Client: The target is the antitoxin Xre/MbcA/ParS-like toxin-binding domain-containing protein from Salinarimonas ramus: MARGVCGRLDVIRDKGMIPSADLAKIIDASPETVSRWRQGRAHPRPEAERMILQLEYVVEQLSGIYEPAEARLWLFSPQKLLDGATPVDAIRQGRIDDVRRLVDESRDGVYM

The starting nanobody is: EVQLVESGGGLVQAGGSLRLSCVASGISSSIDYMAWYRQPPGNERDWVATILGDSTDYADSVKGRFTVSRDNAKNTLYLQMNSLEPEDTATYYCWDIFLFIWGQGTLVTVSS

Backbone model:
Amino acid sequence: MARGVCGRLDVIRDKGMIPSADLAKIIDASPETVSRWRQGRAHPRPEAERMILQLEYVVEQLSGIYEPAEARLWLFSPQKLLDGATPVDAIRQGRIDDVRRLVDESRDGVYM
Amino acid sequence: EVQLVESGGGLVQAGGSLRLSCVASGISSSIDYMAWYRQPPGNERDWVATILGDSTDYADSVKGRFTVSRDNAKNTLYLQMNSLEPEDTATYYCWDIFLFIWGQGTLVTVSS
């Protein structure tokens, strides 16, 4: 039931194998800043909040077809359908719709 | 194109109430992943509340006084603000997290 920032960070860590230190690098925040978000002592700025929520969304979708280590690999690997960007890079660039389409195709391919 | 339009702001006495509306329009628009922010005069935007599907979260300064709700039939997000204080004076913005789209804002002024 952790619906606050802490709970979202836990999902990213557990289902995407992305601990706070890696998340800090992804969103250009300090580890101390991420720690404050986890503790509820601060709320992420809009750009950081966007990336946290979009990343949480993607790892939740991937958890139906990938183990956490596989989800992490997928997130950090260049993808032809993203013009060579990684899914993480695409999220940083505001390309969530492209990432969602790629997730949908990966899920469809597994069950087709 | 997706647009967000806030309304309902105005001048209100301390202790009073207002309800803000945010109407989302456009083919991909949805109100499942939304937030309210506010910008006090001369200050940075501050987070007020987030709604993610069935989950809501509030800044400590507004918890118990503000309530987010939505009407899916009207594609409208609401912010019910009760027990208003002069410190609540700000321009209030709705924000679509996945599309990274802000509304134009609606001004709330709370007089003492």
């Amino acid at each position: 039931m952790a619906r606050g920032v802490c709970g979202r960070l836990d999902v990213i860590r557990d289902k995407g194998m992305i601990p706070s230190a890696d998340l800090a690098k992804i969103i250009d925040a300090s580890p101390e800043t991420v720690s404050r978000w986890r503790q509820g002592r601060a709320h992420p700025r809009p750009e950081a909040e966007r990336m946290i929520l979009q990343l949480e969304y993607v790892v939740e979708q991937l958890s139906g077809i990938y183990e956490p280590a596989e989800a992490r690999l997928w997130l950090f690997s260049p993808q032809k359908l993203l013009d060579g960007a990684t899914p993480v890079d695409a999220i940083r660039q505001g390309r969530i719709d492209d990432v969602r389409r790629l997730v949908d195709e990966s899920r469809d391919g597994v069950y087709m | 194109e997706v647009q967000l339009v806030e309304s309902g702001g105005g001048l209100v006495q301390a202790g009073g109430s207002l309800r803000l509306s945010c109407v989302a329009s456009g083919i991909s628009s949805s109100i499942d992943y939304m937030a309210w922010y506010r910008q006090p005069p001369g200050n940075e935007r501050d987070w007020v509340a987030t709604i993610l599907g069935d989950s809501t979260d509030y800044a400590d300064s507004v918890k118990g006084r503000f309530t987010v709700s939505r009407d899916n039939a009207k594609n409208t997000l609401y912010l019910q603000m009760n027990s208003l204080e002069p410190e609540d004076t700000a321009t209030y913005y709705c924000w679509d997290i996945f599309l990274f789209i802000w509304g134009q804002g609606t001004l709330v002024t709370v007089s003492s």

Consultant: Every complex here is a computer model, so the structures and binding outcomes are predictions, not measurements.

Client: Numbering each chain sequentially, what do p.Thr50Leu in the binder's CDR2 and p.Ile97Gly in its CDR3 do?

Consultant: Neither original residue has a dependable contact, because the starting design has no reliable placement on the target. The pair is computed to be unfavorable. The variant is also unplaced, so contacts offer no explanation.

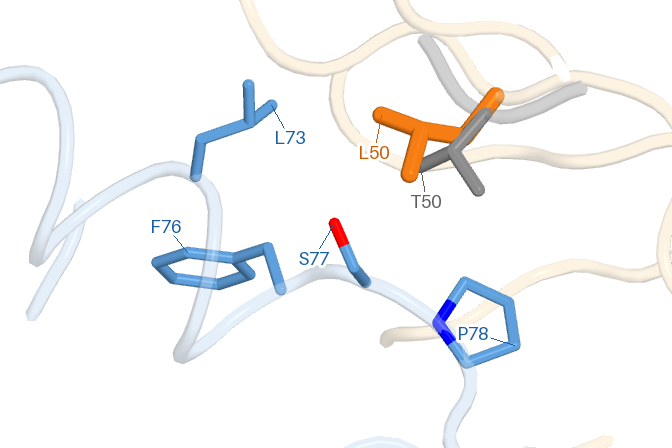
The p.Thr50Leu site, with the old binder overlaid on the new pose, the old side chain gray, the new one orange, and target Leu73, Phe76, Ser77 and Pro78 blue. These views use one predicted model apiece and draw its polar contacts as dashes; the text follows the consensus of the predictions, so the two can differ.

Client: What about p.Leu52Ile in CDR2?

Consultant: Leu52 likewise has no assignable partner. This substitution is computed to be strongly favorable, and the variant becomes the parent. The binder now adopts a defined position, with Ile52 against the target's helical Arg8 and Leu53. Both isomers are hydrophobic, so shape probably matters: isoleucine branches nearer the backbone.

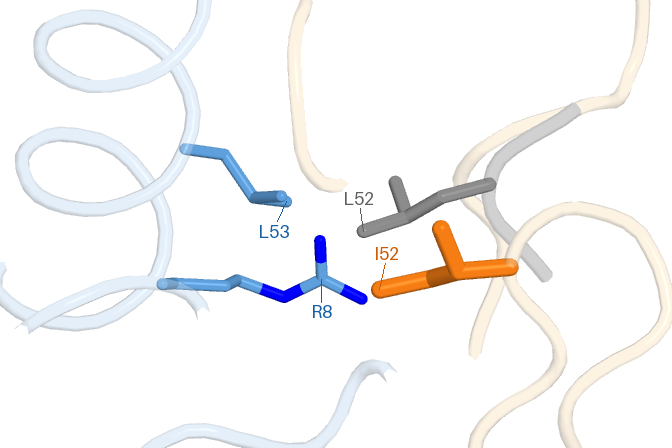
The p.Leu52Ile substitution with target Arg8 and Leu53.

Client: And p.Ile52Asn?

Consultant: Ile52 rests on target Arg8 and Leu53. Replacing it is computed to be unfavorable. Asn52 only grazes target Arg8 and Glu56, and binder Phe98 loses its contact with target Leu53. A polar amide is probably a poor cover for that leucine.

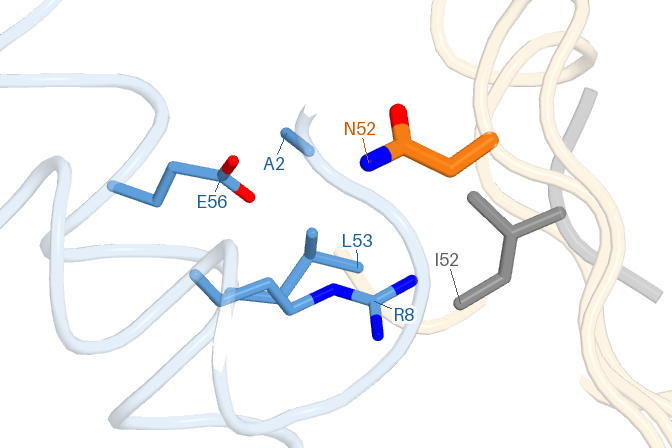
The p.Ile52Asn substitution with target Ala2, Arg8, Leu53 and Glu56.

Client: Suppose p.Ile52Asn comes with p.Asp32Tyr in CDR1?

Consultant: Asp32 has no consistent partner, while Ile52 meets target Arg8 and Leu53. Together, the substitutions are computed to be highly unfavorable. Tyr32 finds no partner either. Asn52 hydrogen-bonds to target Glu56, and binder Thr50 to target Glu49, but binder Tyr33 and Phe98 both come off Leu53. The new bonds apparently cannot replace that nonpolar packing.

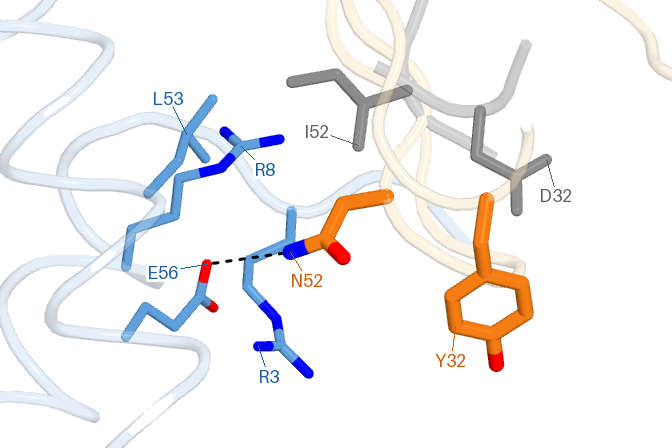
The p.Ile52Asn and p.Asp32Tyr substitutions with target Arg3, Arg8, Leu53 and Glu56.

Client: How does p.Asp32Tyr fare with p.Ile97Ser?

Consultant: Asp32 makes no lasting contact, and Ile97 lies against target Glu49 and Leu53. This combination is computed to be favorable, so both substitutions enter the parent. Tyr32 remains unengaged, and Ser97 just brushes target Arg50 and Leu53. A small polar residue may suit these charged surroundings, but neither substitution can be credited alone.

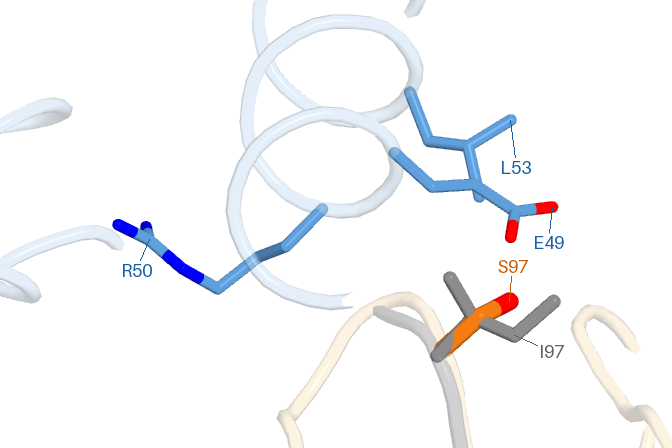
The p.Ile97Ser substitution with target Glu49, Arg50 and Leu53.

Client: What happens with p.Asp54Gly in CDR2 and p.Leu99Arg in CDR3?

Consultant: Neither parent residue touches the target consistently. The variant is computed to be unfavorable. Neither replacement does so either, leaving the result unexplained by contacts, though the binder's added positive charge might sit poorly near a site bearing several arginines.

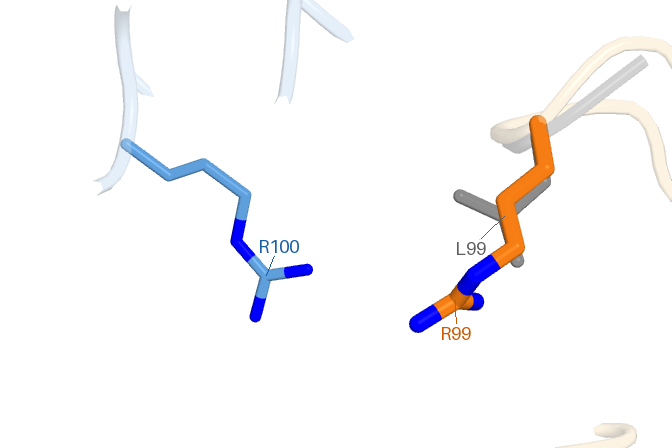
The p.Leu99Arg substitution with target Arg100.

Client: And p.Phe98Tyr with p.Phe100Tyr, both in CDR3?

Consultant: Phe98 nestles among target Leu53, Gln54, Tyr57, Ile96 and Arg100, and its backbone hydrogen-bonds to Gln54. Binder Phe100 covers target Pro46, Glu47 and Arg50. Adding the two hydroxyls is computed to be very unfavorable. The model can no longer place the binder reliably, perhaps because burying polar groups at these sites is costly.

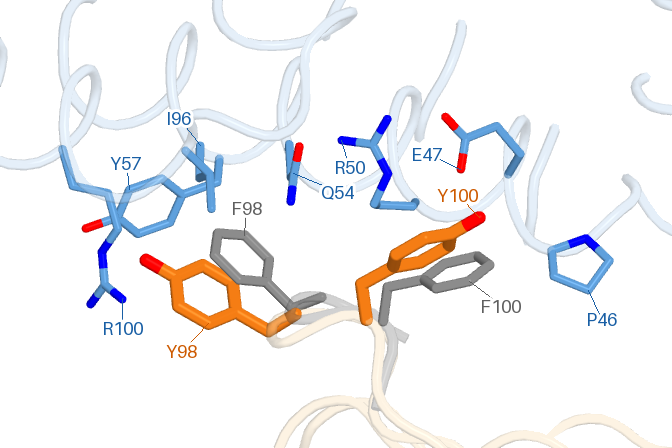
The p.Phe98Tyr and p.Phe100Tyr variant overlaid on the parent's pose, with target Pro46, Glu47, Arg50, Gln54, Tyr57, Ile96 and Arg100.

Client: What of p.Ser55Gly in CDR2 with p.Trp95Val in CDR3?

Consultant: Ser55 skims target Ala2 and Arg3, while Trp95 presses against target Pro46 and Glu49. The two are computed to be favorable together, and this variant becomes the parent. Gly55 grazes Ala2, Val95 has no persistent contact, and binder Ser97 now settles against Glu49. Removing the bulky ring may let CDR3 seat better, although glycine's flexibility could also contribute.

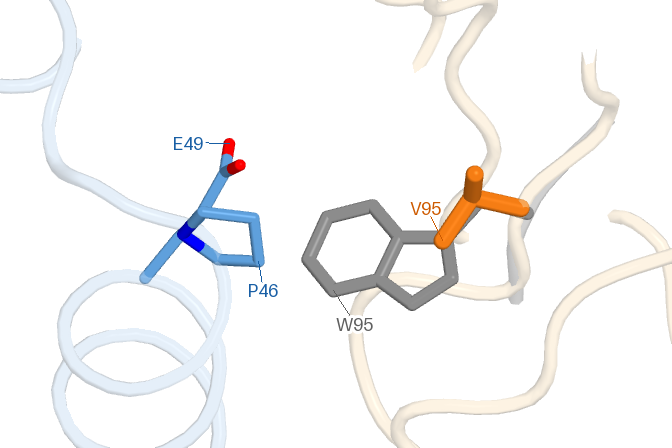
The p.Trp95Val substitution with target Pro46 and Glu49.

Client: How about p.Ile52Lys with p.Ser97Thr?

Consultant: In the parent, Ile52 contacts target Arg8 and Leu53, and Ser97 contacts target Glu49. This pairing is computed to be markedly unfavorable. Lys52 forms a salt bridge with target Glu56 but brings its positive charge close to Arg8. Thr97 only brushes target Glu49, Arg50 and Leu53. Repulsion and lost packing plausibly outweigh the salt bridge.

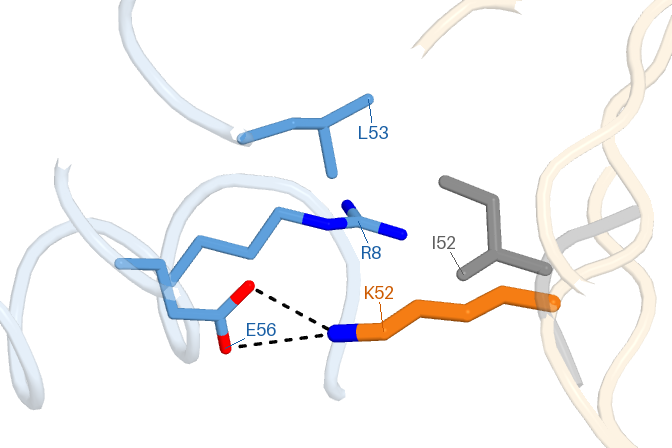
The p.Ile52Lys substitution with target Arg8, Leu53 and Glu56.

Client: And p.Ser97Gly with p.Leu99Phe?

Consultant: Ser97 sits against target Glu49, and Leu99 now lightly touches target Arg50 and Ile96. The effect is computed to be strongly unfavorable. No dependable binding position remains. Glycine might loosen CDR3, or the new ring might crowd it, but the two effects cannot be separated.

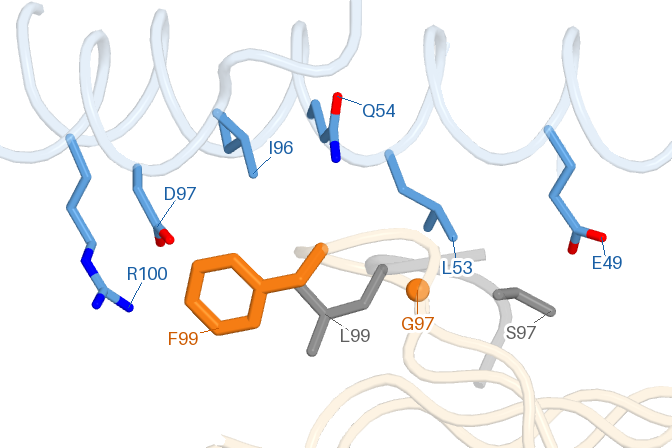
The p.Leu99Phe and p.Ser97Gly substitutions with target Glu49, Leu53, Gln54, Ile96, Asp97 and Arg100.

Client: What does p.Phe98Trp do?

Consultant: In this parent, Phe98 contacts target Leu53, Gln54, Tyr57 and Ile96, with the backbone hydrogen bond to Gln54. The larger ring is computed to be highly unfavorable. Trp98 keeps all those interactions, but binder Ser97 loses its packing against target Glu49. The extra bulk may displace the neighboring part of the loop.

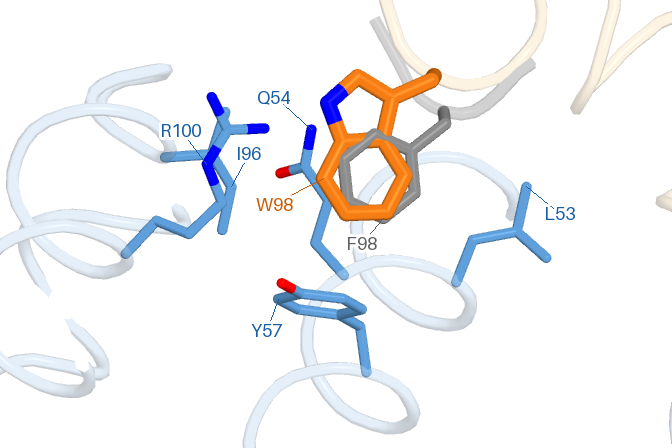
The p.Phe98Trp substitution with target Leu53, Gln54, Tyr57, Ile96 and Arg100.

Client: What about p.Thr50Ile with p.Ser97Arg?

Consultant: Binder Thr50 grazes target His43 and Glu49, and Ser97 rests on that same glutamate. By a wide margin, the variant is computed to be unfavorable. It has no trustworthy placement. Arginine could in principle pair with Glu49, but it may be too long here or be repelled by target Arg50. Ile50 could also be responsible.

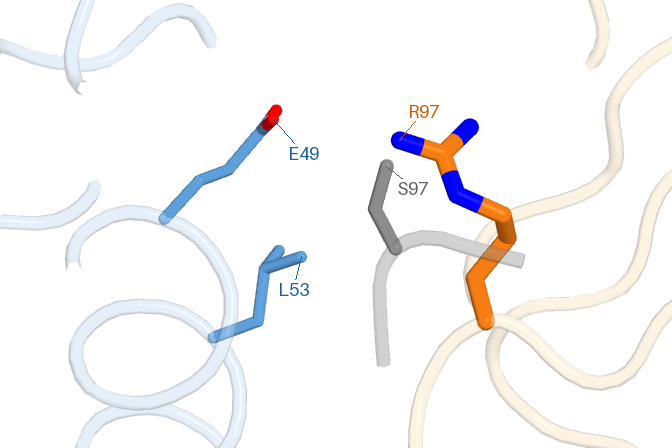
The p.Ser97Arg substitution with target Glu49 and Leu53.

Client: And p.Phe98Arg?

Consultant: Phe98 occupies the patch formed by target Leu53, Gln54, Tyr57 and Ile96. Arginine there is computed to be very unfavorable. The binder's position becomes uncertain, probably because a flexible, charged chain poorly replaces a flat ring on a largely nonpolar surface near target Arg100.

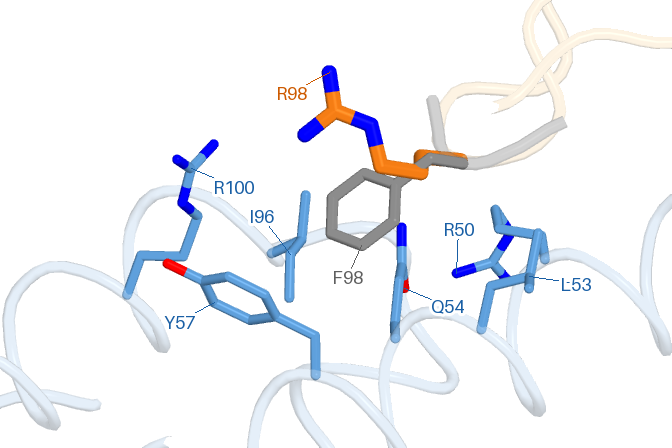
The p.Phe98Arg variant overlaid on the parent's pose, with target Arg50, Leu53, Gln54, Tyr57, Ile96 and Arg100.

Client: How does p.Ser97Trp fare by itself?

Consultant: Ser97 is tucked against target Glu49. Its replacement is computed to be sharply unfavorable. The model finds no convincing arrangement for the complex. Since the earlier Ile97 allows a defined one, this suggests limited room rather than a ban on nonpolar side chains.

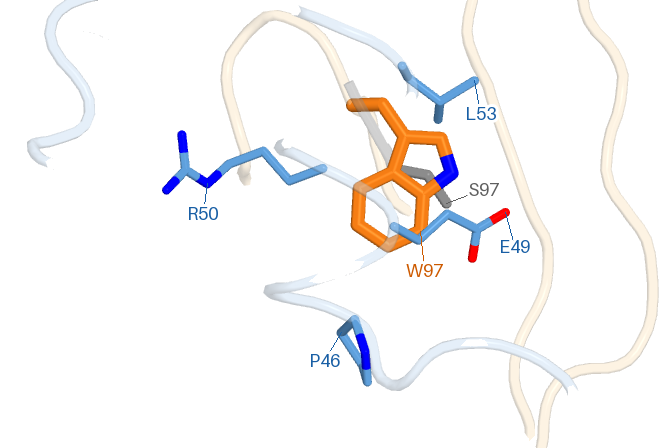
The p.Ser97Trp substitution with target Pro46, Glu49, Arg50 and Leu53.

Client: And p.Phe98Tyr alone?

Consultant: Phe98 again starts against target Leu53, Gln54, Tyr57 and Ile96. The single hydroxyl is computed to be unfavorable, though less so than tryptophan or arginine. Tyr98 retains those partners and the backbone bond to Gln54, so the contacts do not explain the decline. All three replacements are larger and more polar than phenylalanine, which suggests a snug, nonpolar site.

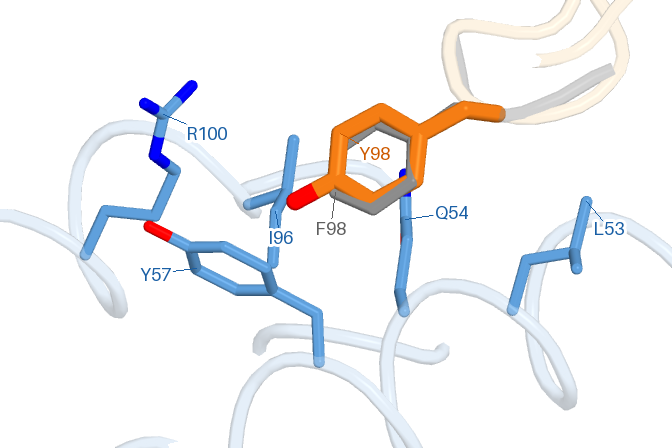
The p.Phe98Tyr substitution with target Leu53, Gln54, Tyr57, Ile96 and Arg100.

Client: What about p.Tyr33Leu in CDR1 with p.Gly55Glu?

Consultant: Tyr33 leans on target Leu53, and Gly55 skims target Ala2. The pair is computed to be strongly unfavorable. Leu33 still reaches Leu53 and Glu55 has no regular partner, but binder Ile52 loses both Arg8 and Leu53 of the target. Either substitution might shift CDR2, the first by removing a supporting ring and the second by restricting the backbone.

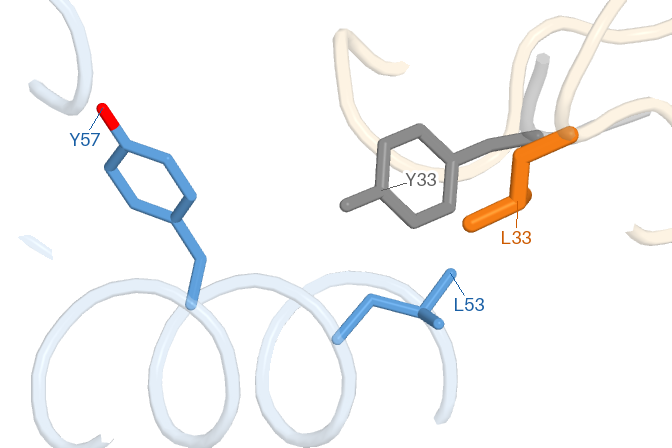
The p.Tyr33Leu substitution with target Leu53 and Tyr57.

Client: And p.Tyr33Asp with p.Ser97Thr?

Consultant: Tyr33 contacts target Leu53, and Ser97 contacts target Glu49. Changing both is computed to be heavily unfavorable. The binder lacks a reliable placement. A carboxylate is probably a poor neighbor for Leu53, although Thr97, also present in another unfavorable pair, may share the responsibility.

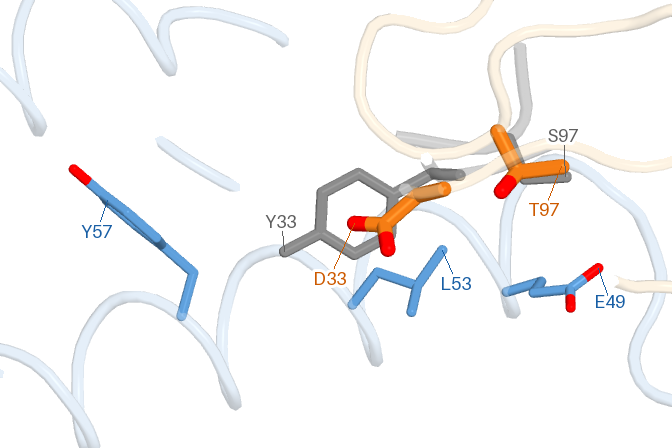
The p.Ser97Thr and p.Tyr33Asp substitutions with target Glu49, Leu53 and Tyr57.

Client: What do p.Gly55Arg and p.Ser97Ala give?

Consultant: Gly55 has only a glancing contact with target Ala2, while Ser97 lies against target Glu49. This variant is computed to be unfavorable. Arg55 grazes target Ala2, Arg3 and Gly4, and Ala97 lightly touches target Glu49, Arg50 and Leu53. Losing serine's hydroxyl could matter, as could placing one arginine near another.

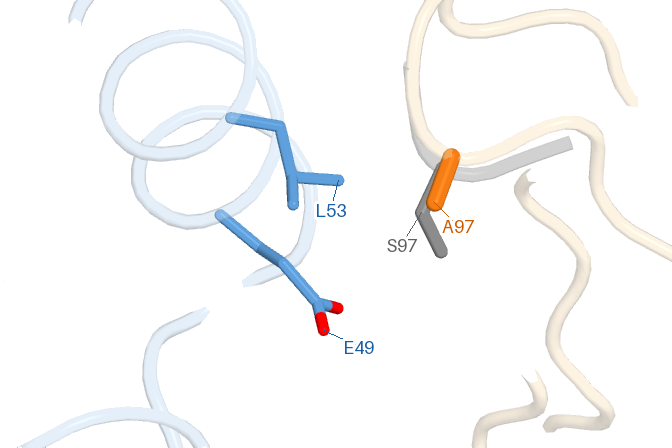
The p.Ser97Ala substitution with target Glu49 and Leu53.

Client: Which design comes out best overall?

Consultant: The parent carrying p.Asp32Tyr, p.Leu52Ile, p.Ser55Gly, p.Trp95Val and p.Ile97Ser. It is computed to be far more favorable than the start, with a confidently modeled interface. Its sequence is: EVQLVESGGGLVQAGGSLRLSCVASGISSSIYYMAWYRQPPGNERDWVATIIGDGTDYADSVKGRFTVSRDNAKNTLYLQMNSLEPEDTATYYCVDSFLFIWGQGTLVTVSS

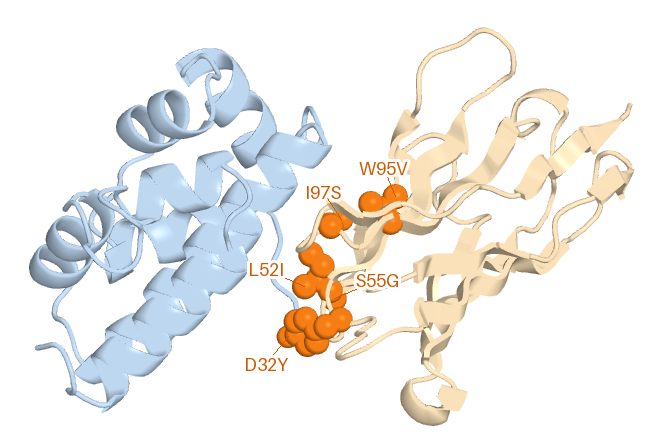
The whole final complex, with the target pale blue, the binder pale orange and side chains that differ from the start shown as orange spheres.

Client: So what does this target want from a binder?

Consultant: The predictions favor nonpolar cover around the target's helical Leu53, supplied by binder Tyr33, Ile52 and Phe98. At binder position 52 they favor isoleucine, which also reaches target Arg8. At 98 they favor phenylalanine, fitted against target Gln54, Tyr57 and Ile96, with its backbone bonded to Gln54.

A second patch centers on target Pro46, which meets binder Phe100 and the framework aromatics Tyr37 and Trp102. Framework Trp47 lies against target His43 and hydrogen-bonds to it. These framework residues are never varied, so their importance is inferred from contacts alone. The predictions also favor a small serine at binder 97, beside target Glu49, and glycine at 55 with valine at 95, though each of these gains comes from a paired change.

They disfavor bulk at binder 97, larger or more polar side chains at 98, and trading the packing at 52 for a hydrogen bond or salt bridge, particularly one that puts positive charge beside target Arg8.